The target is a bacterial cytidine deaminase: MTSAELIKSGQERLIESATQAINSAYAPYSQFKVGAAVLTSTGEIFAGCNVENASYGLSMCAERNAIANAIIGSAQDTITIKAIAVANSHNVSCSPCGACRQVIWEFGQNAQVIFRGNQGWQTSTIKDLLPEGFSL

The starting binder is a nanobody: DVQLVESGGGLVQPGGSLRLSCAASGDTFGIDTMGWYRQAPGKQRELVATINNEGDTKYADSVKGRFTISRDNAKNTVYLQMNSLRPEDTAVYYCNALKGLAKFREKFYWGQGTLVTVSS

In silico complex, binder last:
């Protein structure tokens, strides 16, 4: 259950899960709702949504919330992200922001990142999105 | 936990048929989608077919018209009828199930695989 070909059908479910999570988002300031879903190496899928704050620096992106849910819910002491999908309420081109890319990197330097591009759904790797990711 | 057990693999001549079965056991409440994947030597694992609780099916283009997935929900068993087999269908076939654990939390389960060899 590895490789990009297997991810095709898992990609479809991951996108659906991310899209469903949009409905739970709290985005009164931007009206831009975002959902995310992570697939862990144990085959579990966890979702999250963005939660905005009037102080913009306190807003929480959907990706980080999905990863937090994976941490709490995972049966293992640590998690490895195999893939993450990000969907938005406007169906527009939107890739994860730099801060969220670094959070994804922490748990999966080989993670697939699925997001809305200019021509529909696009798949990239976290290495391509954050080629010099921080590690200790 | 969920265990998936495949059966029905074996050696068959080109043009022949095989029927794969996969039974789910254990904590099967919440299983919705079941399906089949395959992995040929030196290749990536790929989707073959899926079926959900409502009977909606999806097939890889390479198997449409030759393979049929079906499901017995009472037995938590999925079947793959494989007809008109070709040497390129040779692979280990894996059963897969997607189980809902909670709102916005799901898990994929996999069998250990059954080998299908299509050779004269």

The site combines a helical face of the target, including Ser9, Glu12, Arg13 and Gln20, with a strand running from Gly43 to Ala47. The binder's CDR3 pairs with that strand through backbone hydrogen bonds. Numbering is sequential along each chain, not an antibody scheme. All structures and binding outcomes here are computed, not measured.

Mutations are always in the binder, and the contacts given for them are target residues. Each variant is built on the parent sequence, meaning the best design so far.

The first mutation is E106Q. In CDR3, Glu106 forms a salt bridge with Arg13 and pairs its backbone with Ile45. Next to the parent sequence, the variant is predicted to bind worse. No reliable pose emerges. Glutamine keeps the shape but loses the charge, which this design probably needs opposite Arg13.

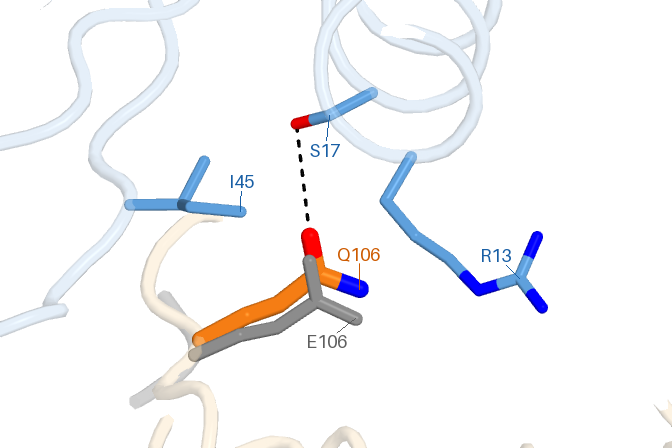
E106Q near target Arg13, Ser17 and Ile45, with the old side chain gray, the new one orange and target residues blue. These views use one predicted model apiece and draw its polar contacts as dashes; some don't hold up in repeat predictions, and the text doesn't count them.

Next come K58L, R105K and E106I. Lys58 in CDR2 forms a salt bridge with Glu12, while Arg105 in CDR3 forms one with Glu44 and touches Phe46 and Gly73. The variant's predicted affinity comes out behind. Its placement is uncertain, but leucine and isoleucine cannot preserve the bridges to Glu12 and Arg13.

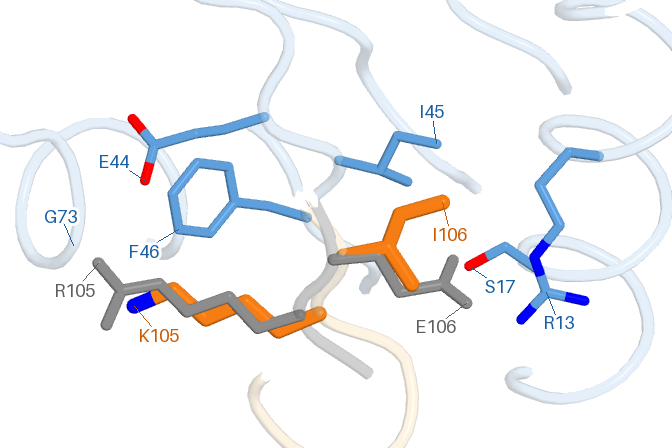
E106I and R105K laid onto the parent's pose, near target Arg13, Glu44 and Phe46.

K58N, L98T and E106D alter the partners of Glu12 and Arg13, including CDR3's Leu98, which rests against Arg13. The target is expected to find this a looser partner. No pose is dependable. Aspartate keeps the charge but may fall short, though any of the mutations could be responsible.

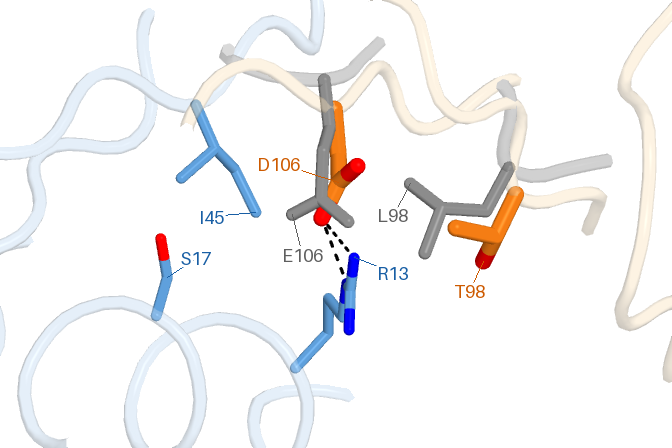
E106D and L98T near target Arg13, Ser17 and Ile45.

L98W alone enlarges the side chain lying against Arg13. The computed outcome is a decline, with no settled pose. An indole may not fit among the present neighbors.

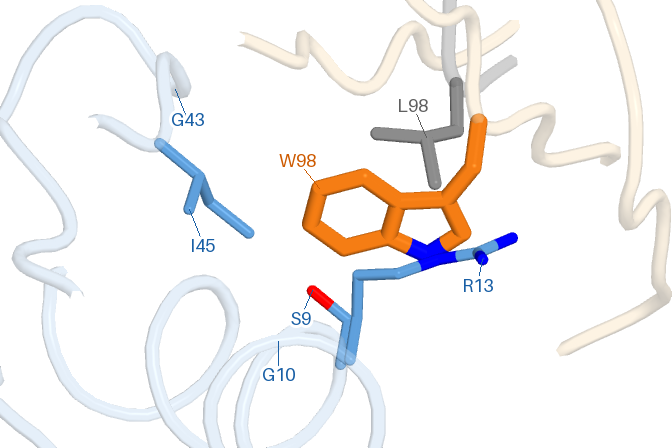
L98W near target Ser9, Gly10, Arg13 and Ile45.

L98Y, R105M and E106W replace the leucine against Arg13 and the charged partners of Glu44 and Arg13. The modelled interaction is undermined. The geometry is unclear, but adding bulk while removing charge plausibly suits this patch poorly.

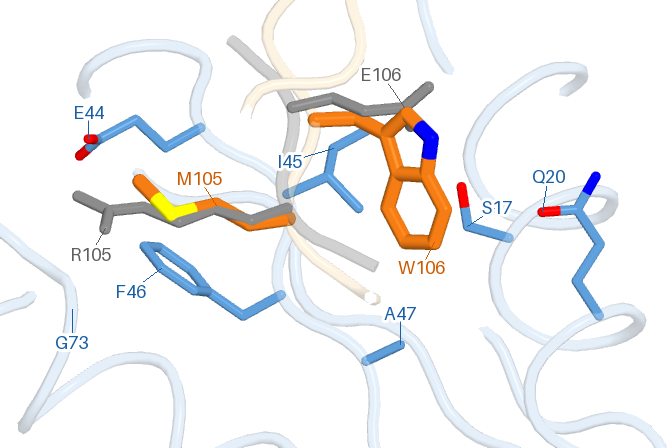
E106W and R105M near target Ser17, Glu44, Ile45 and Phe46.

L98I, F104M and F108V change CDR3's hydrophobic contacts. Leu98 meets Arg13, Phe104 covers Gln20, Ala21 and Ala47, and Phe108 lies against Gly10, Arg13 and Ile45. This variant is predicted to bind worse than the parent. It has no trustworthy pose, and losing both rings may leave too little packing.

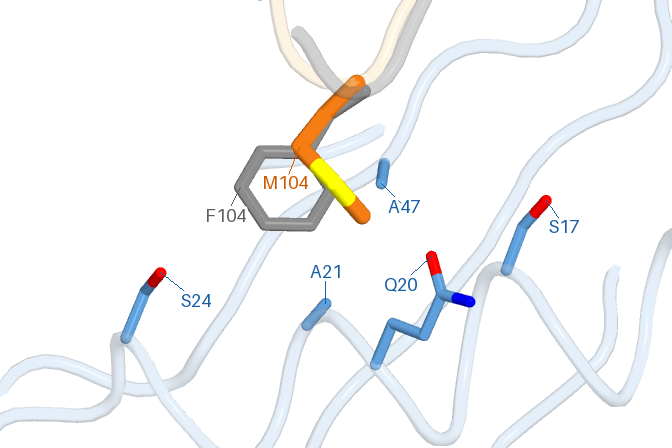
F104M near target Gln20, Ala21 and Ala47.

A102G, at a CDR3 position without steady contact, accompanies R105K and E106I at the partners of Glu44 and Arg13. Computed affinity comes out behind. The pose is unresolved, and the loss of Glu106's charge is again a suspect.

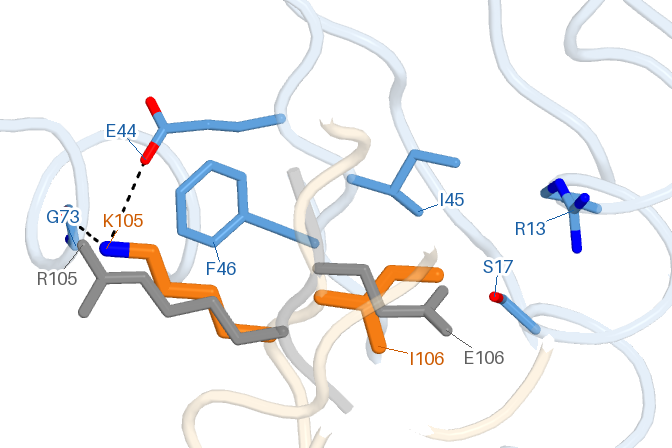
R105K and E106I near target Arg13, Glu44 and Phe46.

L101P, E106P and K107N all fall in CDR3, where Leu101 grazes Glu44, Lys107 rests on it, and Glu106 pairs with Ile45. The prediction is a looser partner, without a convincing pose. Proline has no backbone NH, so it could disrupt the strand pairing.

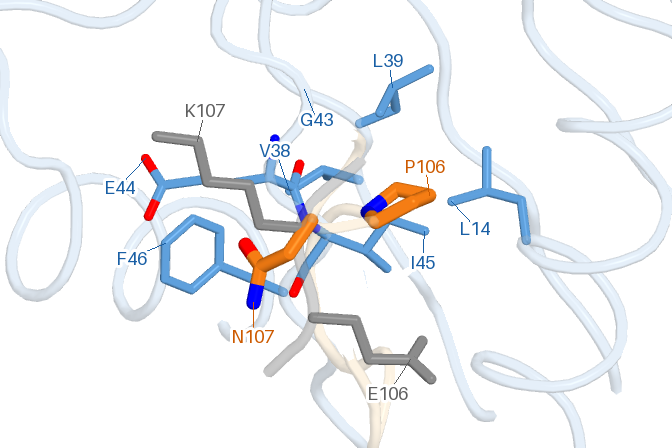
E106P and K107N laid onto the parent's pose, near target Glu44, Ile45 and Phe46.

R105Y replaces the arginine that bridges to Glu44, touches Phe46 and hydrogen bonds to Gly73's backbone. The predicted outcome is an improvement, and this becomes the parent sequence. Tyr105 hydrogen bonds to Glu44 and lies against both Glu44 and Phe46. A ring with a polar tip apparently suits this acidic and aromatic pair well enough to offset the lost salt bridge and Gly73 contact.

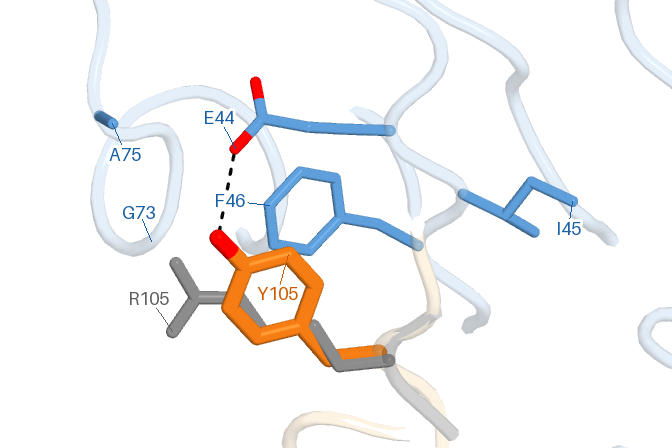
R105Y near target Glu44, Phe46 and Gly73.

F108V shrinks the residue that covers Arg13 and Ile45 and pairs with Gly43's backbone. The modelled interaction is severely undermined. No clear pose remains, perhaps because nothing in this parent fills the space the ring vacates.

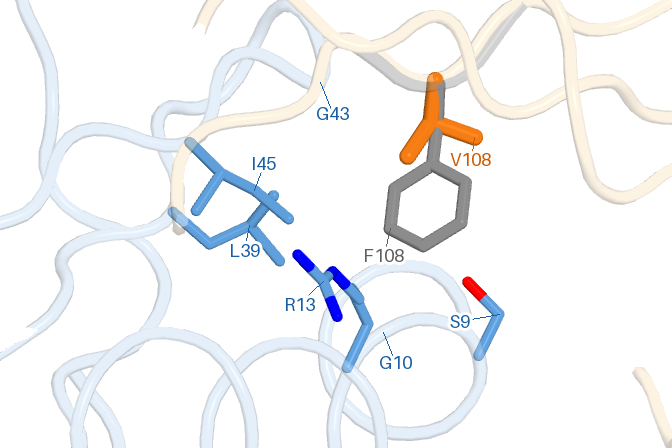
F108V laid onto the parent's pose, near target Arg13, Gly43 and Ile45.

L98W is now tried alongside Tyr105, again replacing the leucine against Arg13. It is predicted to bind far worse than the parent. The pose is uncertain, and Tyr105 evidently does not help accommodate the indole.

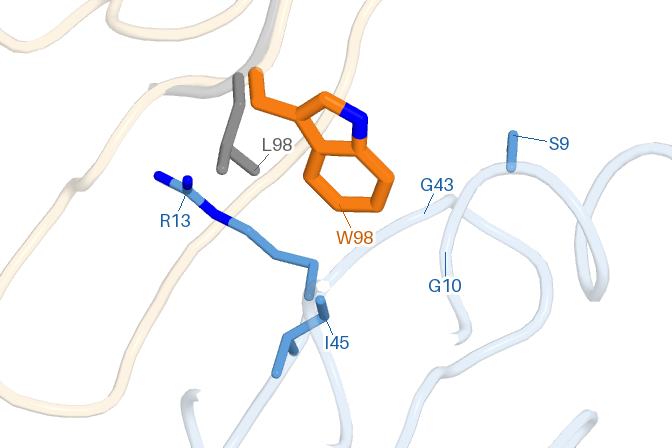
L98W near target Gly10, Arg13 and Ile45.

N53I changes a CDR2 residue with no steady contact, Y105R restores arginine opposite Glu44 and Phe46, and F108E replaces the ring over Arg13 and Ile45. Predicted affinity comes out far behind, with no reliable placement. Undoing the tyrosine and putting a charge by Ile45 could both contribute.

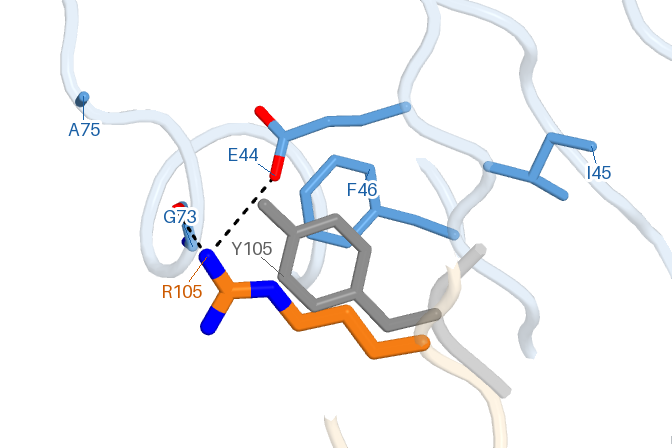
Y105R near target Glu44, Phe46 and Gly73.

E106Q returns in a parent where Glu106 hydrogen bonds to Ser17 as well as engaging Arg13 and Ile45. The target is expected to find it a looser partner. The pose is again unresolved, consistent with Arg13 losing its acidic partner.

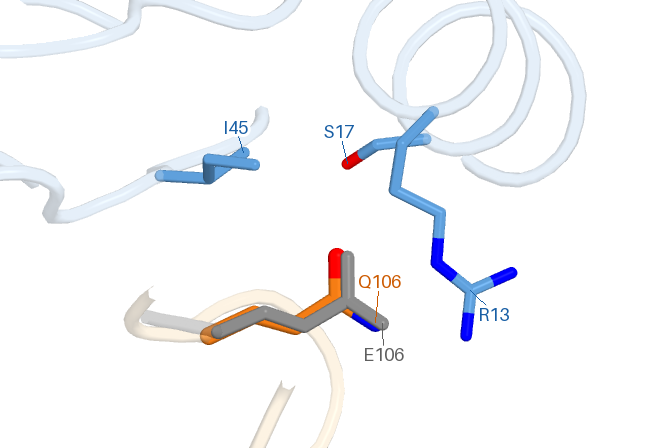
E106Q near target Arg13, Ser17 and Ile45.

K58R, L98T and F108Q change Glu12's partner and the hydrophobic residues against Arg13. The computed outcome is a steep decline, without a dependable pose. Arginine preserves the charge, so the lost packing at 98 and 108 seems the likelier cause.

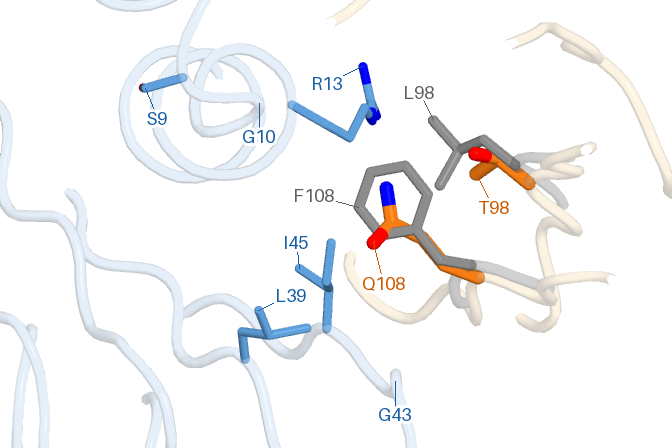
F108Q and L98T near target Gly10, Arg13 and Ile45.

L98W, G100N and E106Q come together. Leu98 and Glu106 both contact Arg13, while CDR3's Gly100 touches nothing steadily. The modelled interaction is reinforced, and all three carry forward. Trp98 lies against Ser9, Gly10, Arg13 and Ile45 and hydrogen bonds to Ser9, while the binder's Phe108 leaves Ile45. Gln106 hydrogen bonds to Arg13 and keeps its backbone pairing, and Asn100 only brushes Arg13.

In CDR1, the binder's Asp32 gains a salt bridge and Thr33 a hydrogen bond to the target's Arg13. The binder's Arg45 also gains a backbone hydrogen bond to the target's Glu5. L98W and E106Q each lowered predicted binding alone, so the gain seems cooperative, perhaps with Asp32 taking over Glu106's role. Asn100's share is unknown.

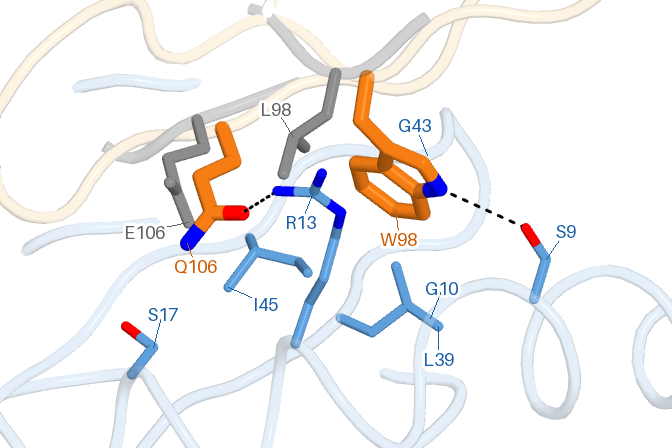
E106Q and L98W near target Ser9, Gly10, Arg13 and Ile45.

F108V is tried again, with Phe108 now against Met1, Leu6, Ser9 and Gly43. The variant is predicted to bind better and becomes the parent. Val108 keeps the packing and backbone bond with Gly43. The binder's Tyr37, Gln44 and Gln106 gain packing on the target's Ser9, Glu5 and Arg13, respectively, though Trp98 loses its hydrogen bond. With Trp98 covering Ile45, the ring at 108 is probably dispensable, and removing it may let the framework settle closer.

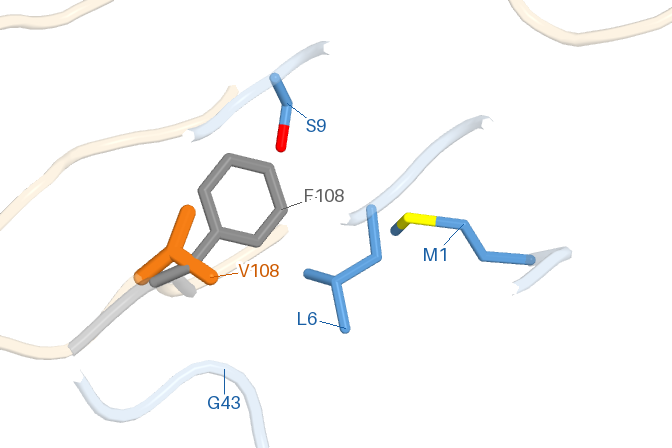
F108V near target Met1, Leu6, Ser9 and Gly43.

T33E changes the threonine hydrogen bonded to Arg13, while T50S and N53I alter CDR2 residues without steady contacts. Predicted affinity comes out ahead, and all three are kept. Glu33 forms a salt bridge with Arg13, and the binder's Arg45 gains packing on the target's Met1. Ser50 and Ile53 make no steady contact. The added charge is the most plausible explanation, though it is not tested alone.

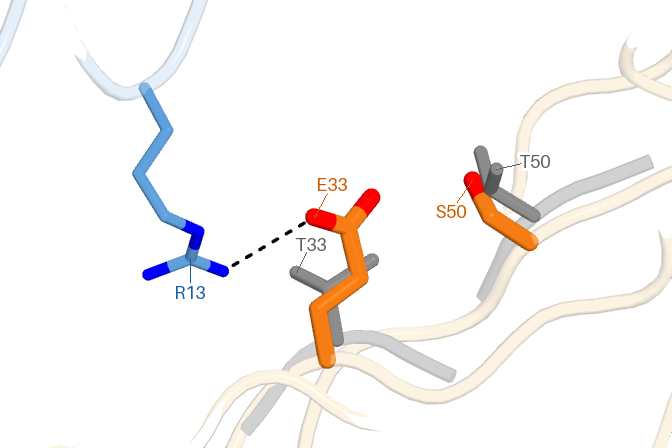
T33E and T50S, with target Arg13.

E33I, W98L and V108E replace the bridge to Arg13, the indole over Gly10, Arg13 and Ile45, and the valine at Gly43. The target is expected to find this a far looser partner. The pose shifts, with Ile33 and Leu98 resting on Arg13 and Glu108 against Leu39 and Gly43. The binder's Asn96 gains a hydrogen bond to Arg13, but its Asp32 loses its bridge, and its Tyr37 and Gln44 lose their packing. Stripping both charge and cover from Arg13 probably explains much of this.

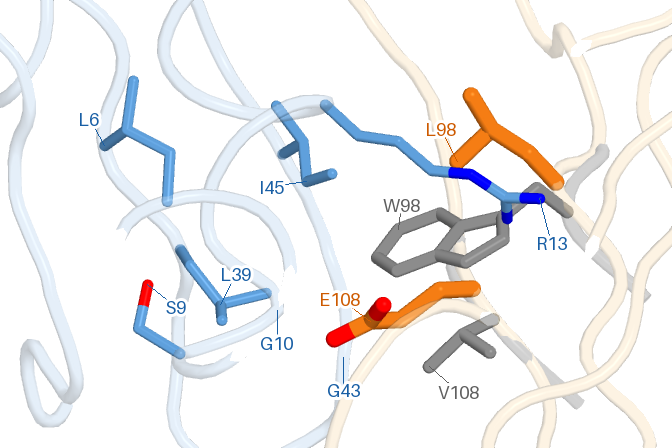
W98L and V108E near target Gly10, Arg13, Leu39 and Ile45.

The best design carries T33E, T50S, N53I, L98W, G100N, R105Y, E106Q and F108V. It is predicted to bind far better than the start, with moderate confidence in the modelled interface.

Its sequence is: DVQLVESGGGLVQPGGSLRLSCAASGDTFGIDEMGWYRQAPGKQRELVASINIEGDTKYADSVKGRFTISRDNAKNTVYLQMNSLRPEDTAVYYCNAWKNLAKFYQKVYWGQGTLVTVSS

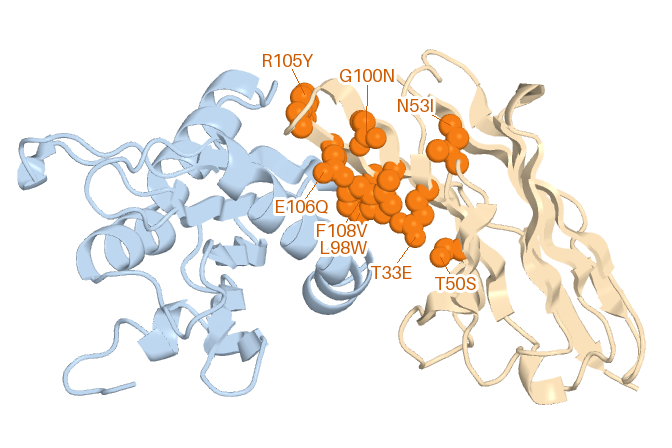
The final complex, with the target pale blue, the binder pale orange and the changed side chains as orange spheres.

The predictions favor surrounding the target's Arg13 with acids at binder positions 32 and 33, a tryptophan at 98 and a glutamine at 106. They also favor tyrosine at 105 against the target's Glu44 and Phe46, and a small valine at 108 once Trp98 covers the target's Ile45. The binder's backbone at 104, 106 and 108 stays paired with the target's strand. Binder Phe104 on target Gln20, Ala21 and Ala47, and binder Lys58 opposite target Glu12, persist in the best design, though neither is mutated alone.

The predictions argue against leaving Arg13 without an acidic partner, shrinking 108 while 98 is still leucine, and probably putting proline in the paired strand. Positions 98, 106 and 108 are best designed together, since the preferred side chain at each appears to depend on its neighbors.